# Substitutions in a minibinder against BTB/POZ domain-containing protein 19

The target is BTB/POZ domain-containing protein 19 from Ranoidea.

Target sequence, possibly a single domain: MAKVPAVPSAPTTLQGKSSSLPSALRGLINNAQYSDVSFVVGTERQVVHAHRCVLACRCPVFQKMFSRQLQSGAQSPQESRVPFILADTTPAVFLAVIEFIYTNSVTLAADIVSTTFSTCRPADYTEHGTTH

Starting binder: MNSVDEFFDKMGRKVEKKAENTEDTKFYILILLILQLLKSLRPYVFPDDDEEEVIEYVIEFLDRLLDESDDGSEEEKKEYKLLLKAMREEADEN

Here is the predicted structure of the unmutated complex.
């Protein structure tokens, strides 16, 4: 049974191992190598390096953000290296979303879950007593 | 204060309530993380802070995430879609 078809009548697909691409992209998370965008995150002011092509193709919000940056007309390579300041989130939350963008999966630790619920609510509302 | 801030807070509370009623909460936690990120990116994405533009973009993004998810029953997806529609209609009342 070793016959090879002479000519396919329609396109065929070779499928690589499904975990291979996410594993490779995981190595780029917060990796300054080949990075063309960076963020200063939270009150910690933690620097996170990222890659515009990955962020934009996976996340329409980043695509829009980068498109508006180009439309401002001041985009030299040096000016595009100015980091985005994200004071209203934490490095843990930001890196969790980045992990999902790069690998299509996300690790949810208990502190991220707790922080996420607290941050999304007004601090002064009485519902904080509803541990649910 | 800002009606866009109120939208993010209200959306977050509704997603949290839905998560409390679901056995597998992982998708809704992802939605909450994304909402927090979008709120932080807002000044860079929408420099004019146009309320209608921001809300429509966020709702469209969340709707797309649901369509790409294999998680949840068709009933749960339908309830989530109804939630998104209600949030869009509330925004249009401005």
């Amino acid at each position: 049974m070793a016959k090879v078809p002479a000519v396919p009548s329609a396109p065929t697909t070779l499928q690589g191992k499904s975990s291979s691409l996410p594993s490779a992209l995981r190595g780029l998370i917060n990796n300054a190598q080949y990075s063309d965008v960076s963020f200063v995150v939270g009150t910690e002011r933690q620097v996170v390096h990222a890659h515009r092509c990955v962020l934009a193709c996976r996340c329409p919000v980043f695509q829009k953000m980068f498109s508006r940056q180009l439309q401002s007309g001041a985009q030299s390579p040096q000016e595009s290296r100015v980091p985005f300041i994200l004071a209203d989130t934490t490095p843990a939350v930001f890196l969790a979303v980045i992990e999902f963008i790069y690998t299509n999966s996300v690790t949810l630790a208990a502190d991220i879950v707790s922080t996420t619920f607290s941050t999304c609510r007004p601090a002064d509302y009485t519902e904080h007593g509803t541990t649910h | 204060m800002n009606s866009v801030d109120e939208f993010f807070d209200k959306m977050g509370r509704k997603v949290e309530k839905k998560a409390e009623n679901t056995e597998d909460t992982k998708f809704y936690i992802l939605i909450l993380l994304i909402l927090q990120l979008l709120k932080s990116l807002r000044p860079y994405v929408f420099p004019d802070d146009d309320e209608e533009e921001v809300i429509e973009y966020v709702i469209e993004f969340l709707d797309r995430l649901l369509d790409e998810s294999d998680d949840g029953s068709e009933e749960e997806k339908k309830e989530y879609k109804l939630l998104l529609k209600a949030m869009r209609e509330e925004a249009d009342e401005n």

All structures and binding effects described here are computational predictions, not measurements.

## 1. E16->S and E53->Q

Together, the binder substitutions E16->S and E53->Q are predicted to be neutral. In helix 1, E16 lies against target F117 and forms a salt bridge with target R121, whereas serine only grazes target F117 and C120. In helix 3, glutamine gives up E53's salt bridge to target K64. These charge pairs seem dispensable here, and the starting design remains the running best.

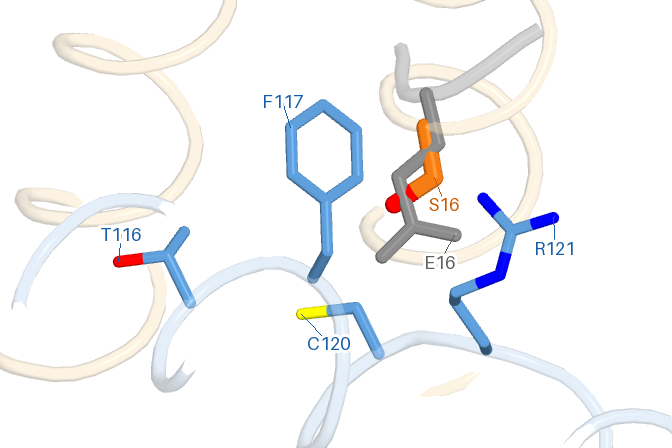
Binder E16->S near target T116, F117, C120 and R121, with the old side chain gray, the new one orange and target residues blue. The close-ups each come from a single predicted structure, whose polar contacts are dashed; some don't hold up in repeat predictions, and the text doesn't count them.

## 2. K26->R

With K26->R in helix 2, the modelled interaction gets stronger. Both side chains rest on target L108, so the local contacts do not explain the gain. Farther away, binder R64 acquires a hydrogen bond to the backbone of target C57. This candidate becomes the running best.

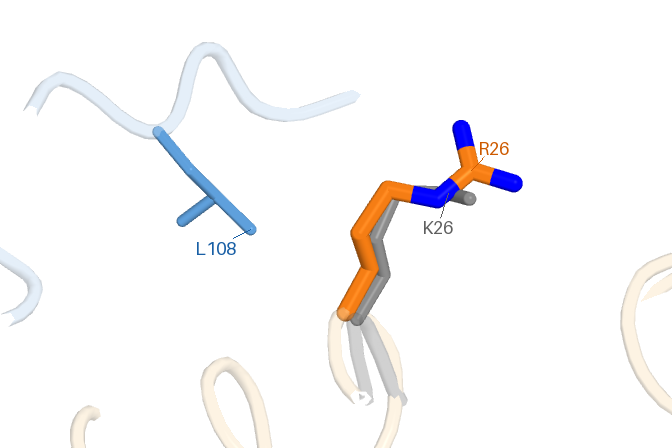
Binder K26->R beside target L108.

## 3. T25->K

T25->K has essentially no predicted effect. Neither residue at this helix 2 position keeps a contact with the target, which probably explains why the added charge matters little. The substitution is not kept.

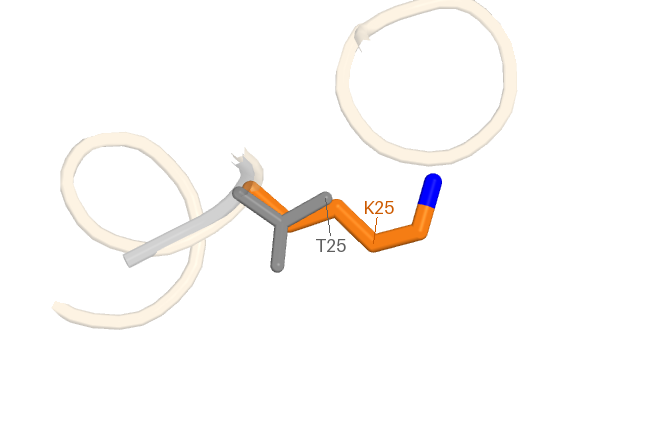
Binder T25->K, with no target residue near enough to draw.

## 4. E16->A, K39->R and F61->Y

The predicted effect of E16->A, K39->R and F61->Y is positive. Binder A16 still touches target F117 but lacks the hydrogen bond that E16 makes to target T119 in the running best. Position 39 has no stable contact before or after, and Y61 in helix 3 lies on target C59 and P60, as phenylalanine does. Binder Q36 and S40 gain packing against target T89 and L86, respectively. No single substitution can be credited, and all three are carried forward.

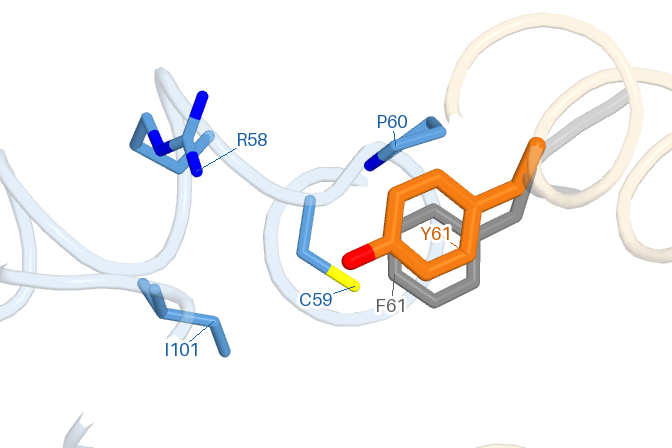
Binder F61->Y among target R58, C59, P60 and I101.

## 5. I29->L, L30->D and F46->E

Combining I29->L, L30->D and F46->E is predicted to be strongly deleterious. In the running best, binder I29 meets target L108 and V113, binder L30 meets target F100, and the binder's loop residue F46 meets target K64. The candidate cannot be placed reliably on the target, so its contacts are unknown. Burying a charged aspartate against a phenylalanine is a plausible cause, though it is not tested alone. None of the three is kept.

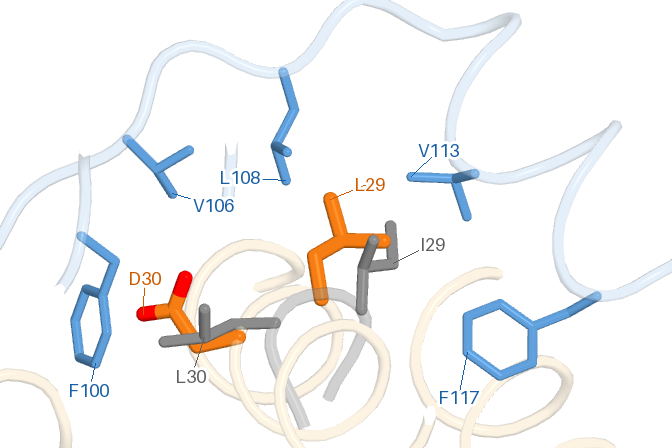
Binder I29->L and L30->D facing target F100, V106, L108, V113 and F117.

## 6. R26->L

The modelled interface deteriorates with R26->L. Leucine hardly reaches target L108, and binder Q36 loses its hydrogen bond to target T89. Since lysine and arginine both make the L108 contact, side-chain length may matter more here than hydrophobicity. Binder R26 stays.

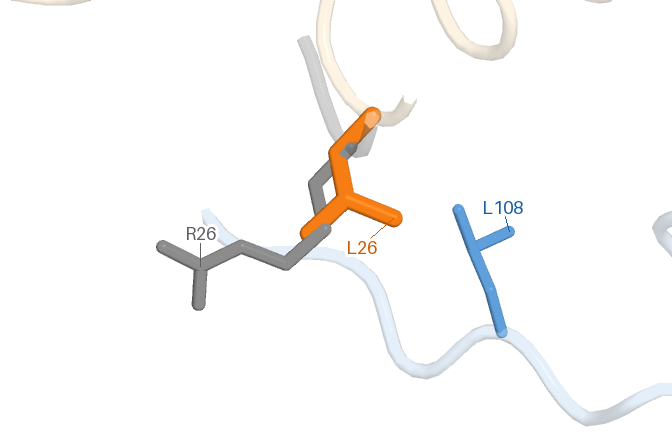
Binder R26->L next to target L108.

## 7. L38->I, F46->Y and E53->R

For L38->I, F46->Y and E53->R, the predicted effect is negative. Isoleucine preserves the contact with target V61, but tyrosine loses most of the packing on target K64, and arginine cannot form the salt bridge to that lysine. Candidate 1 tolerates losing this bridge, so like-charge repulsion or the other two substitutions may be responsible. The running best is unchanged.

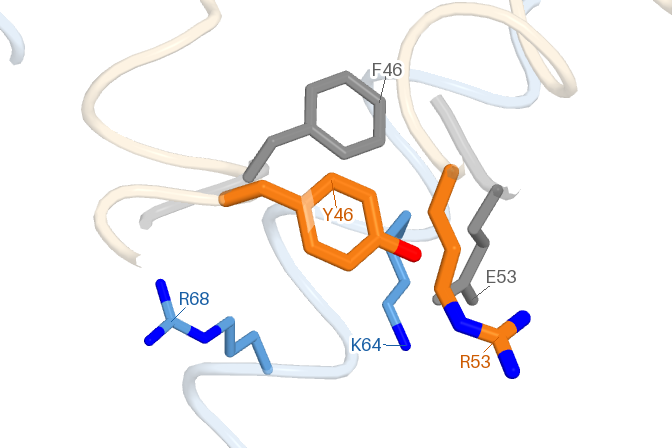
Binder F46->Y and E53->R near target K64 and R68.

## 8. R64->N

R64->N makes the modelled interaction weaker. Arginine extends from binder helix 3 to lie against target P60, while asparagine holds no lasting contact. The shorter side chain probably cannot span the gap, and arginine is retained.

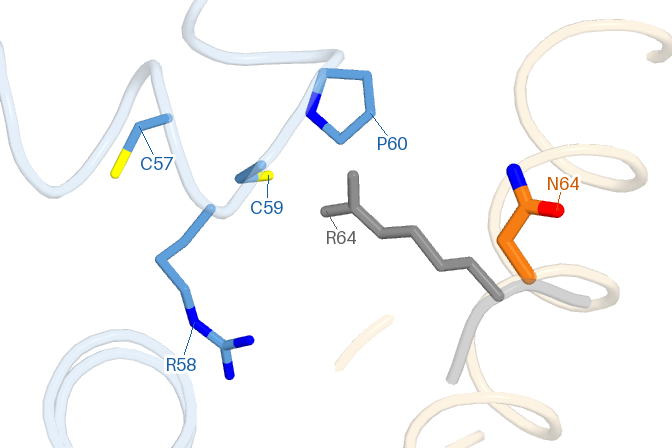
Binder R64->N near target C57, R58, C59 and P60.

## 9. L38->P

With L38->P, the modelled interface deteriorates sharply. Leucine's contact with target V61 nearly vanishes, and binder I34 and Q36 lose packing against target V97 and T89. Proline lacks the backbone NH needed for helical hydrogen bonding, so it probably distorts helix 2, which supplies much of the interface. It is discarded.

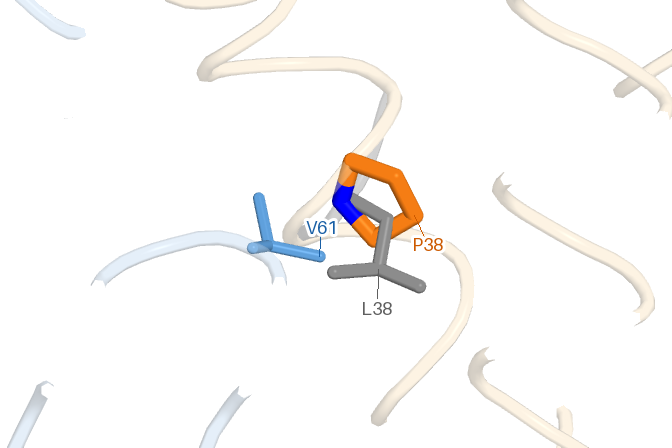
Binder L38->P beside target V61.

## 10. L33->Y

L33->Y is predicted to be neutral. From helix 2, leucine touches target V93, I112 and T116. Tyrosine keeps the first of these and trades the others for target A96 and L108. Neighbouring contacts also shift, suggesting that the larger ring is accommodated with gains and losses that roughly cancel. The running best keeps leucine.

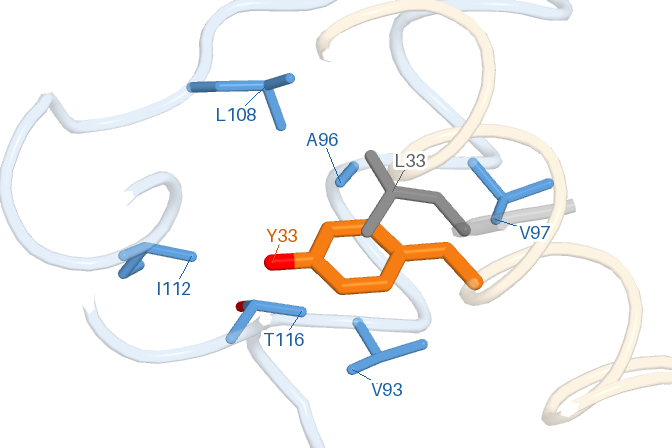
Binder L33->Y among target V93, A96, V97, L108, I112 and T116.

## 11. L38->V and V45->H

The pair L38->V and V45->H leaves the modelled interaction about as strong as before. The smaller V38 only brushes target V61. At the end of helix 2, V45 sits against target V61, K64 and M65, with a backbone hydrogen bond to target R68, whereas histidine merely skims the first two. A salt bridge from binder E20 to target R121 appears, but the contacts do not clearly explain this tolerance. Neither substitution is kept.

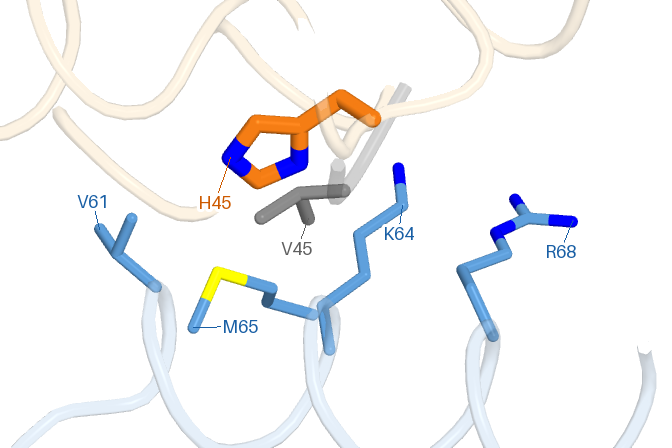
Binder V45->H near target V61, K64, M65 and R68.

## 12. Y61->K

The predicted effect of Y61->K is strongly negative. Lysine still touches target P60 but loses target C59, and several contacts of binder helix 2 disappear. Phenylalanine and tyrosine each cover both target residues, so this patch appears to suit an aromatic ring. A positive charge near target R58 may add a penalty. Binder Y61 stays.

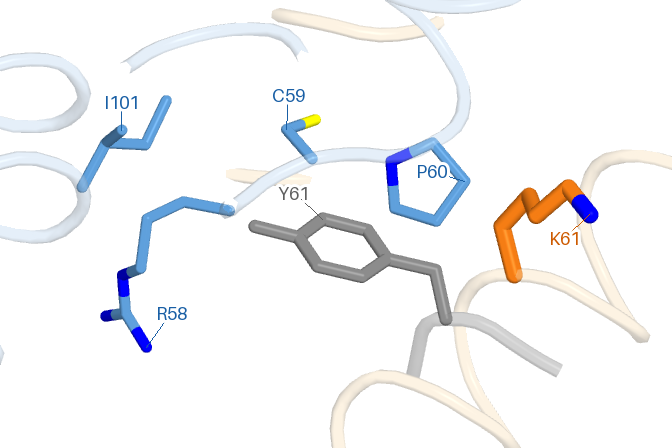
Binder Y61->K among target R58, C59, P60 and I101.

## 13. A16->D and L37->A

A16->D with L37->A is predicted to be neutral. Aspartate gives up the contact with target F117. In helix 2, L37 reaches target F62, F94 and V97, while alanine retains only the last. A new salt bridge between binder D49 and target R68 may compensate, or position 37 may not need much bulk. The running best does not change.

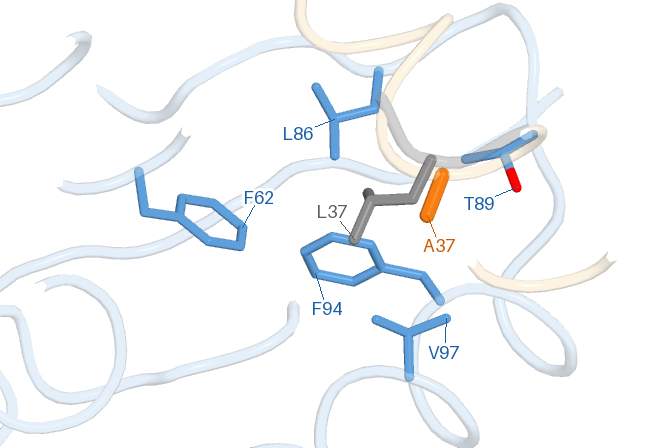
Binder L37->A facing target F62, L86, T89, F94 and V97.

## 14. A16->L, Y57->F and L65->A

The modelled interaction gets weaker with A16->L, Y57->F and L65->A. Binder L16 adds target R121 to its contact with target F117, and binder F57 touches target P60 and V61 as well as K64. However, shortening L65 in helix 3 removes its contact with target F100. That hydrophobic loss may outweigh the additions, although the three effects cannot be separated. The candidate is set aside.

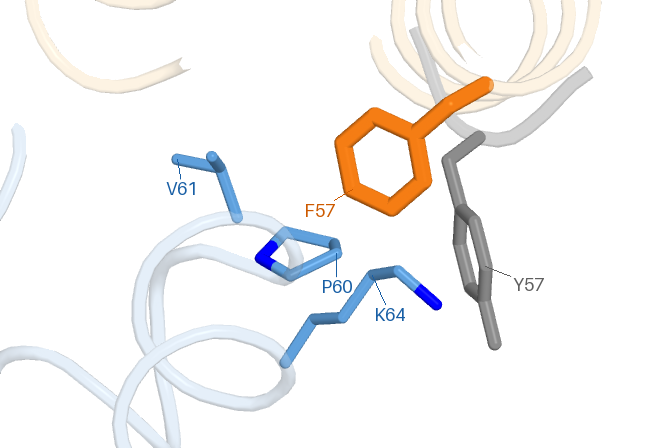
Binder Y57->F beside target P60, V61 and K64.

## 15. L37->T and R42->A

With L37->T and R42->A, the modelled interface improves. Threonine keeps leucine's contacts with target F94 and V97 but not F62. Binder position 42, also in helix 2, has no stable target contact in either form. A salt bridge appears between binder D48 and target R68, and removing a positive charge might favor that pairing. Neither substitution is tested alone, and both enter the running best.

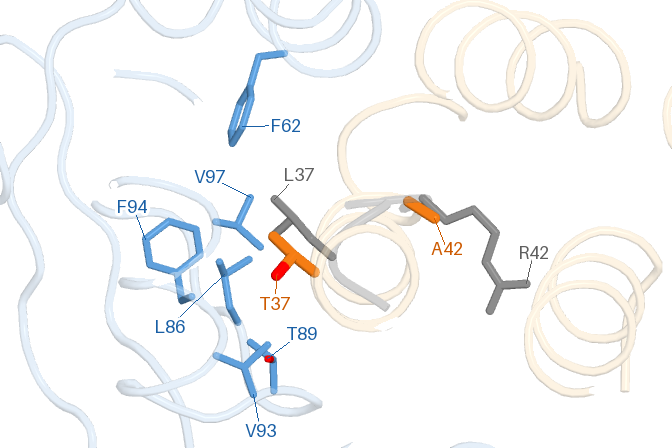
Binder L37->T and R42->A with target F62, L86, T89, V93, F94 and V97.

## 16. L38->F, F46->W and Y57->F

L38->F, F46->W and Y57->F produce little predicted change. Binder F38 reaches target C59 as well as V61. Binder W46 also meets target V61, whereas F46 has no persistent contact in the running best. Position 57 stays on target P60 and K64, while binder I34 loses target V97. The extra aromatic bulk seems to fit without net benefit, and these substitutions are not kept.

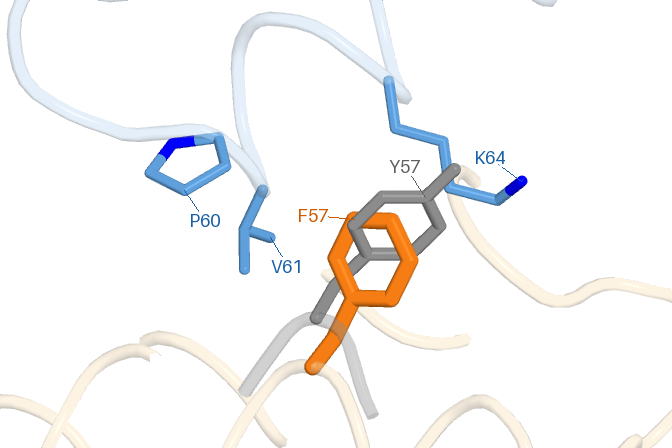
Binder Y57->F near target P60, V61 and K64.

## The overall best design

Candidate 15 is the overall best: MNSVDEFFDKMGRKVAKKAENTEDTRFYILILLILQTLRSLAPYVFPDDDEEEVIEYVIEYLDRLLDESDDGSEEEKKEYKLLLKAMREEADEN

It carries E16->A, K26->R, L37->T, K39->R, R42->A and F61->Y. Its modelled interaction is much stronger than that of the starting design, and its interface is predicted with confidence.

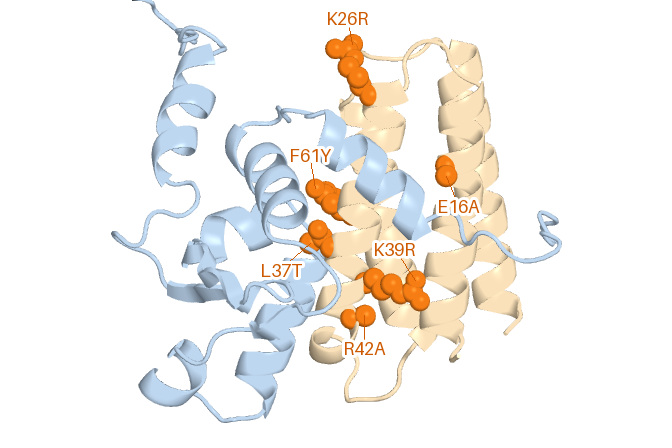
The whole final complex, with the target pale blue, the binder pale orange and side chains that differ from the start as orange spheres.

## What the predictions favor

The predictions favor an intact helix 2 with a largely hydrophobic face. Binder I29, L30, L32, L33 and I34 cover a target surface that includes V93, V97, F100, L108, V113 and T116. Binder L38, L41, Y44 and V45 cover target V61, F62, M65, F84 and L86. Binder Q36 adds hydrogen bonds to target T89 and T119, and binder Y44 bonds to the backbone of target I85. Several of these positions are never varied, so their roles rest on the modelled contacts alone.

Among the binder positions tested singly, the predictions favor arginine at 26, an aromatic ring at 61 over target C59 and P60, and arginine over asparagine at 64. Combined substitutions suggest keeping leucine at 30 and 65, both against target F100, and show that a small residue can serve at 37. Binder position 38 accepts hydrophobic side chains of different sizes, and position 16 is fairly permissive.

The clearest things to avoid in the binder are proline within helix 2 and lysine in place of the ring at 61. With less certainty, the predictions also disfavor a negative charge at 30 and a positive charge at 53, opposite target K64.